Let's begin with a tryptophan. It sits on a helix of our target, the toxin ParE1/3/4 from Nitrosomonadales, and offers a broad aromatic face in a site otherwise rich in leucines and acidic side chains.

Here is the toxin: MAKTAQLEFAEWARKDLLEIARYIARDNPQRARSFVNELRQQCTLLVEQPGLGVARPDLAEDLRQLPYERYLIFFSETDFGILVERVLHSARNLPQQFD

And here is our starting nanobody: QVQLQESGGGLVQAGGSLRLTCALSERTVRSFSLGWFRQPPGKEREFVASLSIPIGSTHYTDSVKGRFTISRDNAENTLYLQMNSLKTEDTAVYYCAASNKLDSSLEERYDYWGQGTQVTVSS

Computed backbone of the complex, before any changes:
């Protein structure tokens, strides 16, 4: 009857994760692997609780963000589950104005 | 109604340059991302470049990196594609597109499309 919700990663999100892993692996390959796994685990929580995170309609329609450590996981709901759109460092130059 | 209109196409020799322009209607002010796609002769339409307006990020397909530049004029509500060092393989109909979502290489993520402008690169 009900279909299992799916977790998918957009092309740019997959590239974001690779760049994060490469950055950390320069000094700590084991931590790079474990940290990416932690990020992926956070994304699986979104499938079960899609109401997590904070809406960011200033960046895109129906976009939400979930913070994890120094990173922001940007995601949206789809007909079949959750699409992770980007994973960006929180110090990136993102809009912070409310008006 | 959202309207996009491409211009600036034409015939150019390999190694040359061309700048494409996409005029955006006032209603596309609500768009969050813009993109350029192209359809080579006898092939499927393919991603060229994209831009996320609020984030400011840009992305390019590998074959155009370093040669093409996507940009936007805030005051003129205009999207550009500067194409340098053109190759015969760049011959295609070029389309601009807009979306309320983050930028993407997937054409189904874009809701509004122009009618296309022909670029022909001769050897």
């Amino acid at each position: 009857m009900a279909k299992t919700a799916q977790l998918e990663f957009a092309e740019w999100a997959r590239k974001d994760l690779l760049e994060i892993a490469r950055y950390i692996a320069r000094d700590n390959p084991q931590r790079a692997r474990s940290f990416v796994n932690e990020l992926r685990q956070q994304c699986t929580l979104l499938v079960e609780q899609p109401g997590l995170g904070v809406a960011r309609p200033d960046l895109a329609e129906d976009l939400r963000q979930l913070p994890y450590e120094r990173y922001l996981i940007f995601f949206s709901e789809t007909d079949f589950g959750i699409l992770v759109e980007r994973v960006l460092h929180s110090a990136r130059n993102l809009p912070q104005q409310f008006d | 109604q959202v309207q996009l209109q491409e211009s600036g196409g034409g015939l150019v020799q390999a190694g040359g340059s061309l700048r494409l322009t996409c005029a955006l209607s006032e209603r596309t002010v609500r768009s969050f991302s813009l993109g350029w796609f192209r359809q080579p002769p006898g092939k499927e339409r393919e991603f060229v470049a994209s831009l996320s307006i609020p984030i400011g990020s840009t992305h390019y397909t590998d074959s155009v990196k370093g040669r093409f530049t996507i940009s936007r004029d805030n005051a003129e509500n205009t999207l550009y594609l500067q194409m340098n060092s053109l190759k015969t393989e760049d011959t295609a109909v070029y389309y601009c597109a807009a979306s309320n979502k983050l930028d993407s290489s997937l054409e189904e993520r874009y809701d509004y499309w122009g009618q296309g402008t022909q670029v022909t690169v001769s050897s």

Every structure and every effect on binding here is computed, not measured. Numbering runs sequentially along each chain, without an antibody scheme.

That tryptophan is the toxin's Trp12, and the nanobody meets it with Phe47, His59 and Ser105. Each trial changes the best design so far, which I'll call the template. Mutations are always in the nanobody, and the partners they touch belong to the toxin.

Trial 1 makes two mutations in CDR3, Asp103Arg and Arg109Ser. Asp103 only grazes Trp12, while Arg109 forms a salt bridge with the toxin's Glu85. The modelled interface deteriorates sharply, and the nanobody cannot be placed with confidence. Serine cannot replace that charge pairing, which is a plausible cause, though either mutation could be responsible.

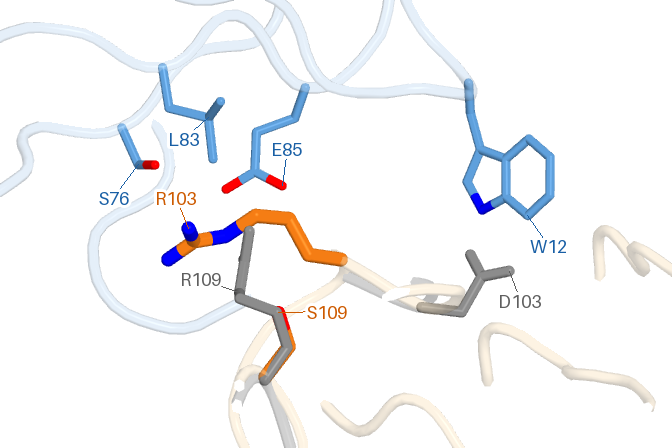
Asp103Arg and Arg109Ser are overlaid on the template's pose, with old side chains gray, new ones orange, and toxin Trp12, Ser76, Leu83 and Glu85 blue. In every panel, a dashed line is a polar contact in that particular model; a bond that most other predictions lack is treated as absent in the text.

Trial 2 combines Phe32Val, Ile55Trp and Arg109Asn. Phe32 in CDR1 rests on the toxin's Leu59 and Ala60, Ile55 in CDR2 touches Leu94, and Arg109 pairs with Glu85. The set is predicted to destabilize the complex greatly, and no reliable pose emerges. We have again removed the bridging charge, but the two changes in bulk cloud the explanation.

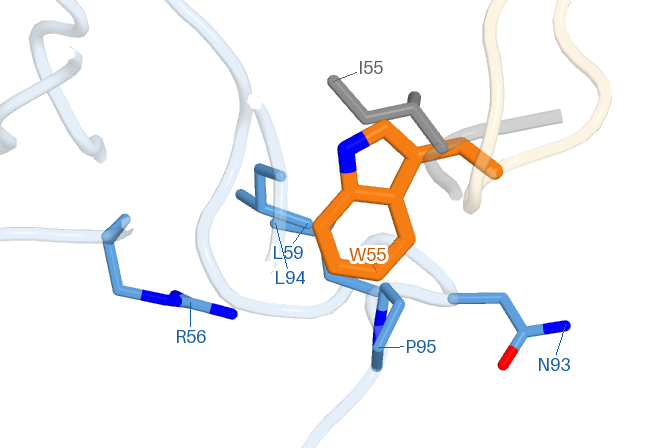
Ile55Trp is overlaid on the template's pose near toxin Leu59, Leu94 and Pro95.

In trial 3, Ser50Ile in CDR2 and Ser104Lys in CDR3 replace serines that just brush Trp12. The modelled interface deteriorates badly, leaving the binding geometry uncertain. Perhaps larger side chains lack room beside the tryptophan.

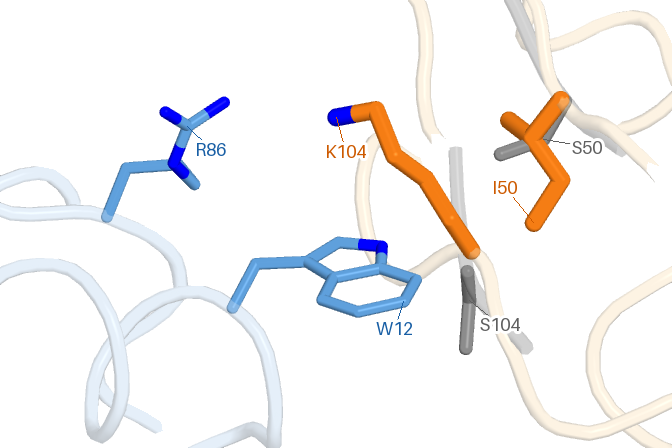
Ser104Lys and Ser50Ile appear on the template's pose with toxin Trp12 and Arg86.

Trial 4 pairs Ile55Leu with Lys101Trp. Ile55 lies against Leu94, and Lys101 in CDR3 hardly reaches Ala60. We get a large predicted destabilization, with no trustworthy pose. Leucine changes only the branching, whereas tryptophan trades a charge for a big ring, but the contacts cannot tell us which matters.

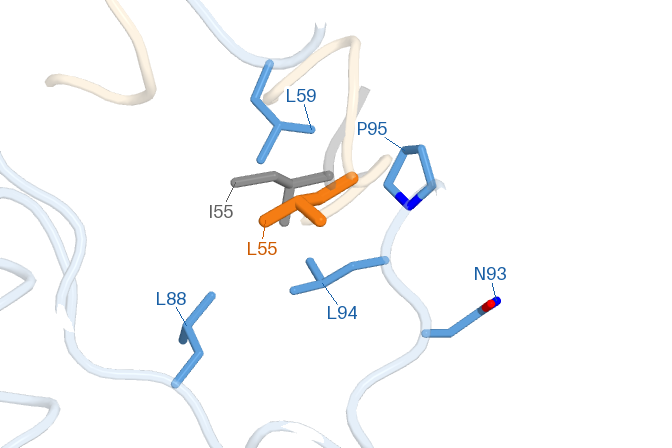
Ile55Leu is superimposed on the template's pose among toxin Leu59, Leu88 and Leu94.

Trial 5 brings Lys101Arg, Ser104Lys and Ser105Lys to CDR3. Lys101 skims Ala60 and Ser104 skims Trp12, while Ser105 leans on Trp12 and hydrogen-bonds to Glu11. The modelled interface deteriorates severely, and the placement becomes unreliable. Positive charge might seem to suit an acidic site, but long lysines may crowd this helix.

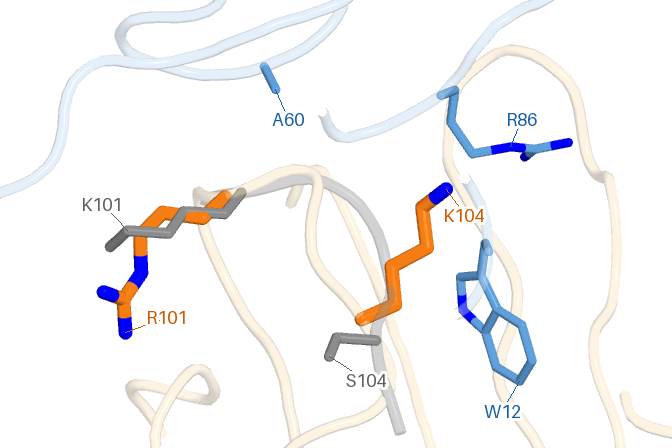
Lys101Arg and Ser104Lys are drawn on the template's pose with toxin Trp12, Ala60 and Arg86.

Trial 6 combines Phe32Val with Pro54Lys. Phe32 covers Leu59 and Ala60 in a toxin loop, and Pro54 in CDR2 also touches Leu59. The modelled interface improves, so this becomes our template. Val32 keeps the contact with Ala60 and Lys54 lies against Leu59, although the nanobody's Asn100 loses a hydrogen bond to Glu61. Lysine's hydrocarbon stem can cover a leucine, and its charge may suit this acidic loop, but we cannot credit either mutation alone.

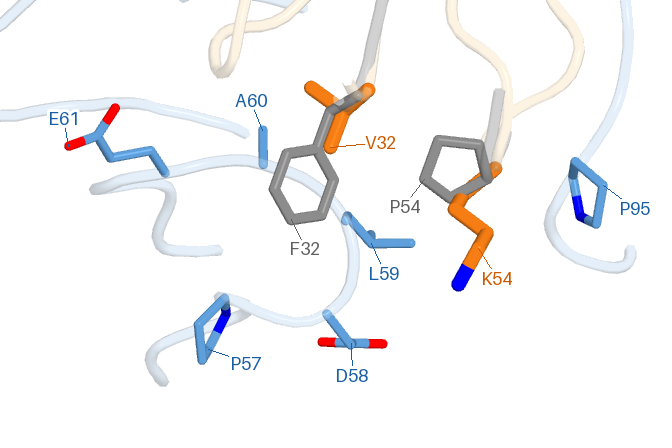
Phe32Val and Pro54Lys are shown with toxin Asp58, Leu59, Ala60 and Glu61.

Trial 7 introduces Gly56Ala, Asn100Arg and Ser104Leu. Gly56 in CDR2 has no steady partner, Asn100 in CDR3 touches Glu61 and bonds with it backbone to backbone, and Ser104 grazes Trp12. These mutations are predicted to destabilize the complex strongly, and no dependable pose remains. Bulk at position 104 is again a suspect, as is the loss of glycine's flexibility.

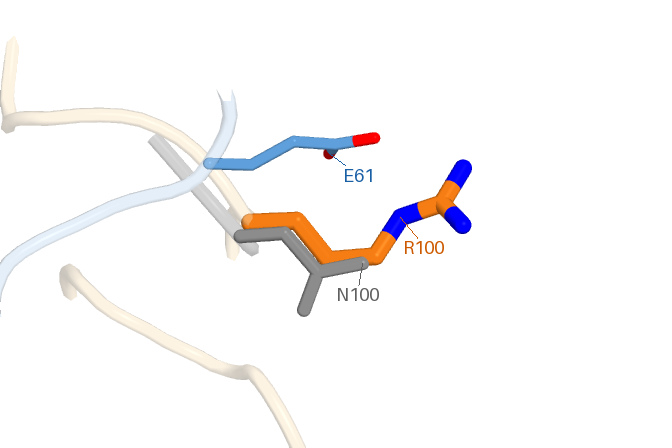
Asn100Arg is overlaid on the template's pose beside toxin Glu61.

For trial 8, we have Lys54Ile, Ile55Phe and Asn100Arg. In this template, Lys54 touches Leu59, Ile55 touches Leu88, and Asn100 holds Glu61. The modelled interface deteriorates. Yet Ile54 keeps Leu59, Phe55 reaches Phe74, Leu88 and Leu94, and Arg100 adds a salt bridge to Glu61. The nanobody's Asp111 also ends up near Glu61, so repulsion, or the loss of lysine's charge, may outweigh the added contacts.

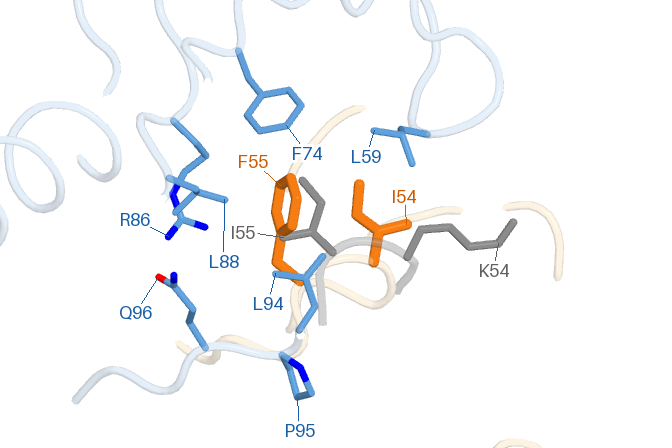
Ile55Phe and Lys54Ile appear with toxin Leu59, Phe74, Leu88 and Leu94.

Trial 9 makes Leu102Tyr and Ser105Ala in CDR3. Leu102 nestles against Ala60 and Leu63, while Ser105 engages Glu11 and Trp12. The predicted destabilization is large, and the nanobody finds no convincing position. Tyrosine's polar-tipped ring may fit poorly where leucine sits, although the alanine could contribute too.

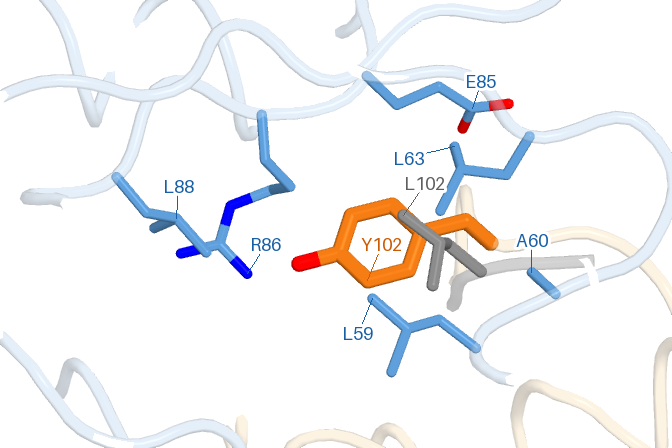
Leu102Tyr is drawn on the template's pose among toxin Ala60, Leu63, Glu85 and Arg86.

Trial 10 brings Ser57Gly, Asn100Arg and Ser105Gly. Ser57 in CDR2 hydrogen-bonds to Arg86, Asn100 holds the backbone of Glu61, and Ser105 bonds to Glu11 while touching Trp12. The combination is predicted to stabilize the complex, and we carry it forward as the template.

Now the pose shifts. Gly57 has no steady partner, Gly105 only skims the helix, and Arg100 keeps the backbone bond. Elsewhere, the nanobody's Ile55 gains Leu59 and Phe74, its Gly56 backbone bonds to Arg86, and its Leu102 leaves Ala60. The glycines may let the loops settle closer, repaying the lost serine bonds, though no mutation is tested alone.

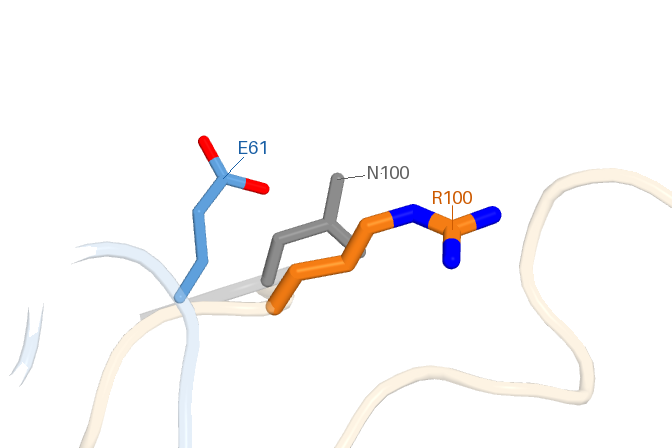
Asn100Arg is shown beside toxin Glu61.

Trial 11 applies Lys54Ile and Ile55Phe. Both old residues touch Leu59, and Ile55 also meets Phe74. The modelled interface deteriorates greatly. Ile54 stays on Leu59, and Phe55 contacts Phe74, Arg86 and Leu88, but the pose moves and Gly56 loses its bond to Arg86. The larger ring may push CDR2 out of place, which would also fit this pair's showing in trial 8.

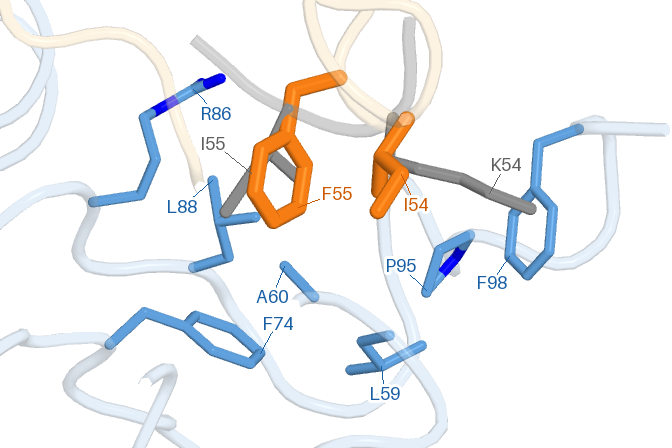
Ile55Phe and Lys54Ile appear near toxin Leu59, Phe74, Arg86 and Leu88, with the template overlaid on the new pose.

Trial 12 combines His59Trp, Leu102Lys and Asp103Ile. The nanobody's His59, in CDR2, rests on Trp12, and Asp103 now hydrogen-bonds to that tryptophan. Leu102 sits among Leu63, Phe74, Glu85 and Arg86. The complex is predicted to be heavily destabilized, with no credible pose. Putting a charge into leucine's partly greasy seat is probably costly, and so may be disturbing the tryptophan's partners.

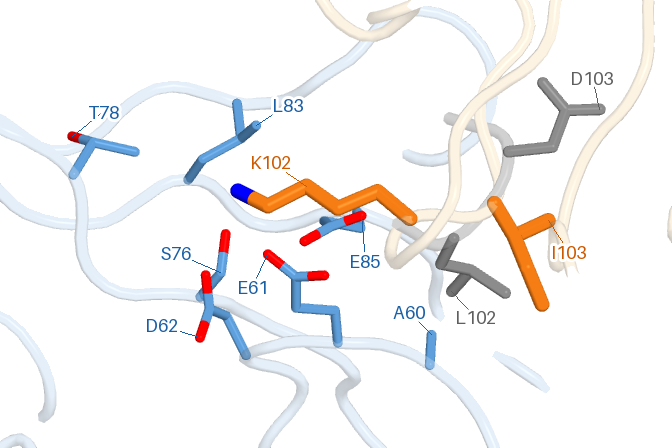
Leu102Lys and Asp103Ile are superimposed on the template's pose near toxin Glu61, Asp62, Leu83 and Glu85.

In trial 13, the mutations are Ile53Arg and Lys54Leu in CDR2. Ile53 lightly touches Gln96 and Gln97, and Lys54 lies on Leu59. The modelled interface deteriorates steeply, leaving no pose we can trust. Net charge is unchanged, so where the charge sits, or the shape of the side chains, may matter more.

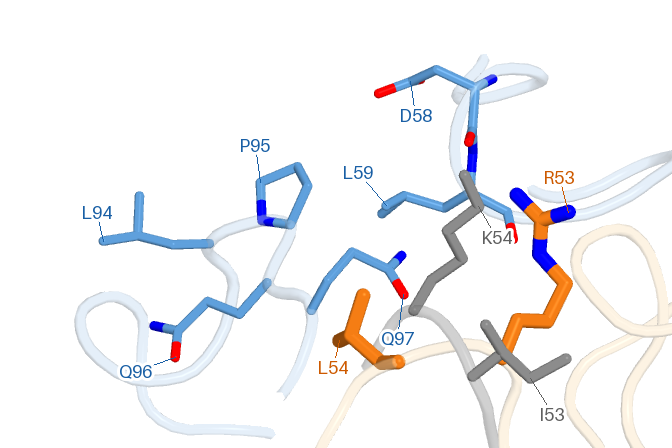
Lys54Leu and Ile53Arg appear on the template's pose with toxin Asp58, Leu59, Gln96 and Gln97.

Trial 14 takes Lys54Leu, Ile55Phe and Asp103Arg together. The old CDR2 pair covers Leu59 and Phe74, while Asp103 bonds to Trp12. A large destabilization is predicted, and the placement is unresolved. Each mutation has appeared in another losing combination, so we cannot single one out.

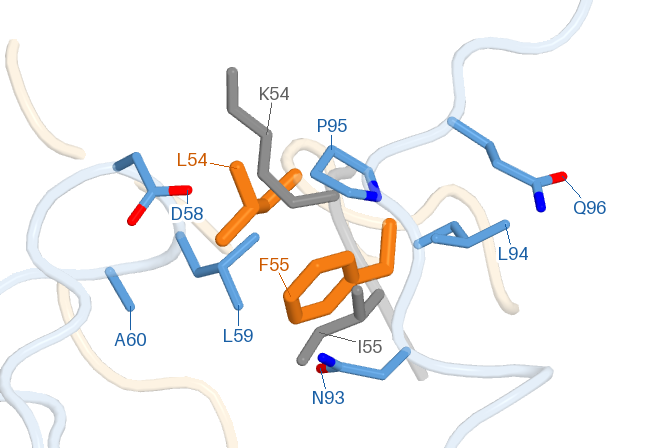
Ile55Phe and Lys54Leu are overlaid on the template's pose near toxin Leu59, Leu94 and Pro95.

Trial 15 makes Ile55Glu and Gly56Lys. Ile55 presses against Leu59 and Phe74, and the backbone of Gly56 bonds to Arg86. The modelled interface deteriorates by a wide margin. Glu55 forms a salt bridge with Arg86, Lys56 touches Gln97, and Lys54 picks up Phe98. Apparently these do not repay the lost hydrophobic packing and backbone bond, perhaps because charged groups are costly to pull from water.

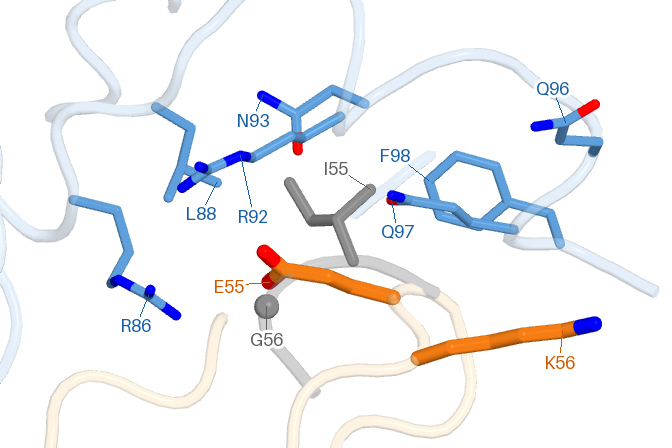
Ile55Glu and Gly56Lys are shown with toxin Arg86, Gln97 and Phe98.

Trial 16 introduces Ile53Thr, His59Tyr and Gly105Phe. Ile53 brushes Gln96 and Gln97, His59 leans on Trp12, and Gly105 skims Glu11 and Trp12. They are predicted to destabilize the complex severely, and no clear pose results. Crowding at the helix is a reasonable guess, since a whole ring replaces glycine's hydrogen.

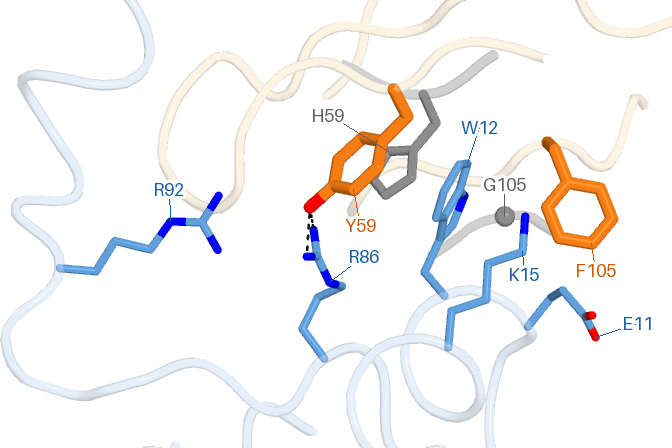
His59Tyr and Gly105Phe appear with toxin Glu11, Trp12 and Lys15.

Trial 17 pairs Ser104Asp with Gly105Lys. Ser104 now makes backbone-to-backbone hydrogen bonds with Glu11 and Trp12 and touches Glu85, while Gly105 grazes the helix. The modelled interface deteriorates sharply. Lys105 lies against Glu11 and Trp12, but Asp104 loses the backbone bonds and scarcely reaches Ala10 and Trp12. The nanobody's Lys101, Leu102 and Leu106 also lose their respective holds on Glu61, Arg86 and Ala10. The larger side chains probably displace CDR3, and the toxin's Glu85 may repel the aspartate.

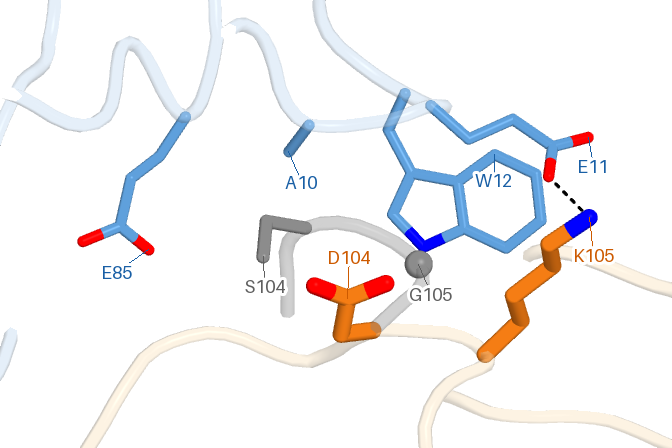
Ser104Asp and Gly105Lys are shown with toxin Ala10, Glu11, Trp12 and Glu85.

So our best design is the one from trial 10, carrying Phe32Val, Pro54Lys, Ser57Gly, Asn100Arg and Ser105Gly. Its modelled interface improves greatly on the starting one and is predicted with confidence.

Here is its sequence: QVQLQESGGGLVQAGGSLRLTCALSERTVRSVSLGWFRQPPGKEREFVASLSIKIGGTHYTDSVKGRFTISRDNAENTLYLQMNSLKTEDTAVYYCAASRKLDSGLEERYDYWGQGTQVTVSS

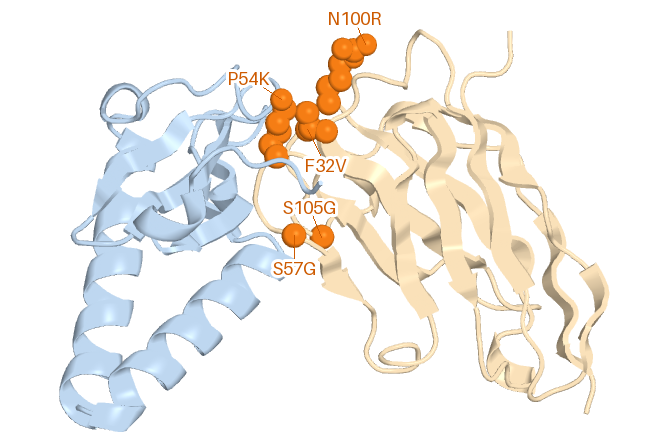
The whole final complex shows the toxin in pale blue and the nanobody in pale orange, with side chains that differ from the start as orange spheres.

What, then, does this toxin want from a binder? Mutations always come in groups here, so each preference is an inference. Around the toxin's Trp12, the predictions favor rings at nanobody positions 47 and 59, a hydrogen bond from Asp103, and small residues at 104 and 105 that let the backbone approach the helix. They favor aliphatic side chains on the hydrophobic patches: the nanobody's Val32 on Ala60, Ile55 on Leu59 and Phe74, Leu102 on Leu63 and Phe74, and Leu106 on Ala10 and Leu83.

The favored design also places its positive residues specifically, with Lys54 on the toxin's Leu59, Lys101 paired with Glu61, and Arg109 with Glu85. Its backbone does work too, bonding from Arg100 to the toxin's Glu61 and from Gly56, beside the flexible Gly57, to Arg86.

The predictions disfavor combinations that enlarge nanobody positions 104 or 105, replace Ile55 or Leu102, swap Lys54 for a purely hydrophobic residue, or remove the charge at 109. Above all, they favor keeping the close backbone fit over adding side-chain contacts at its expense.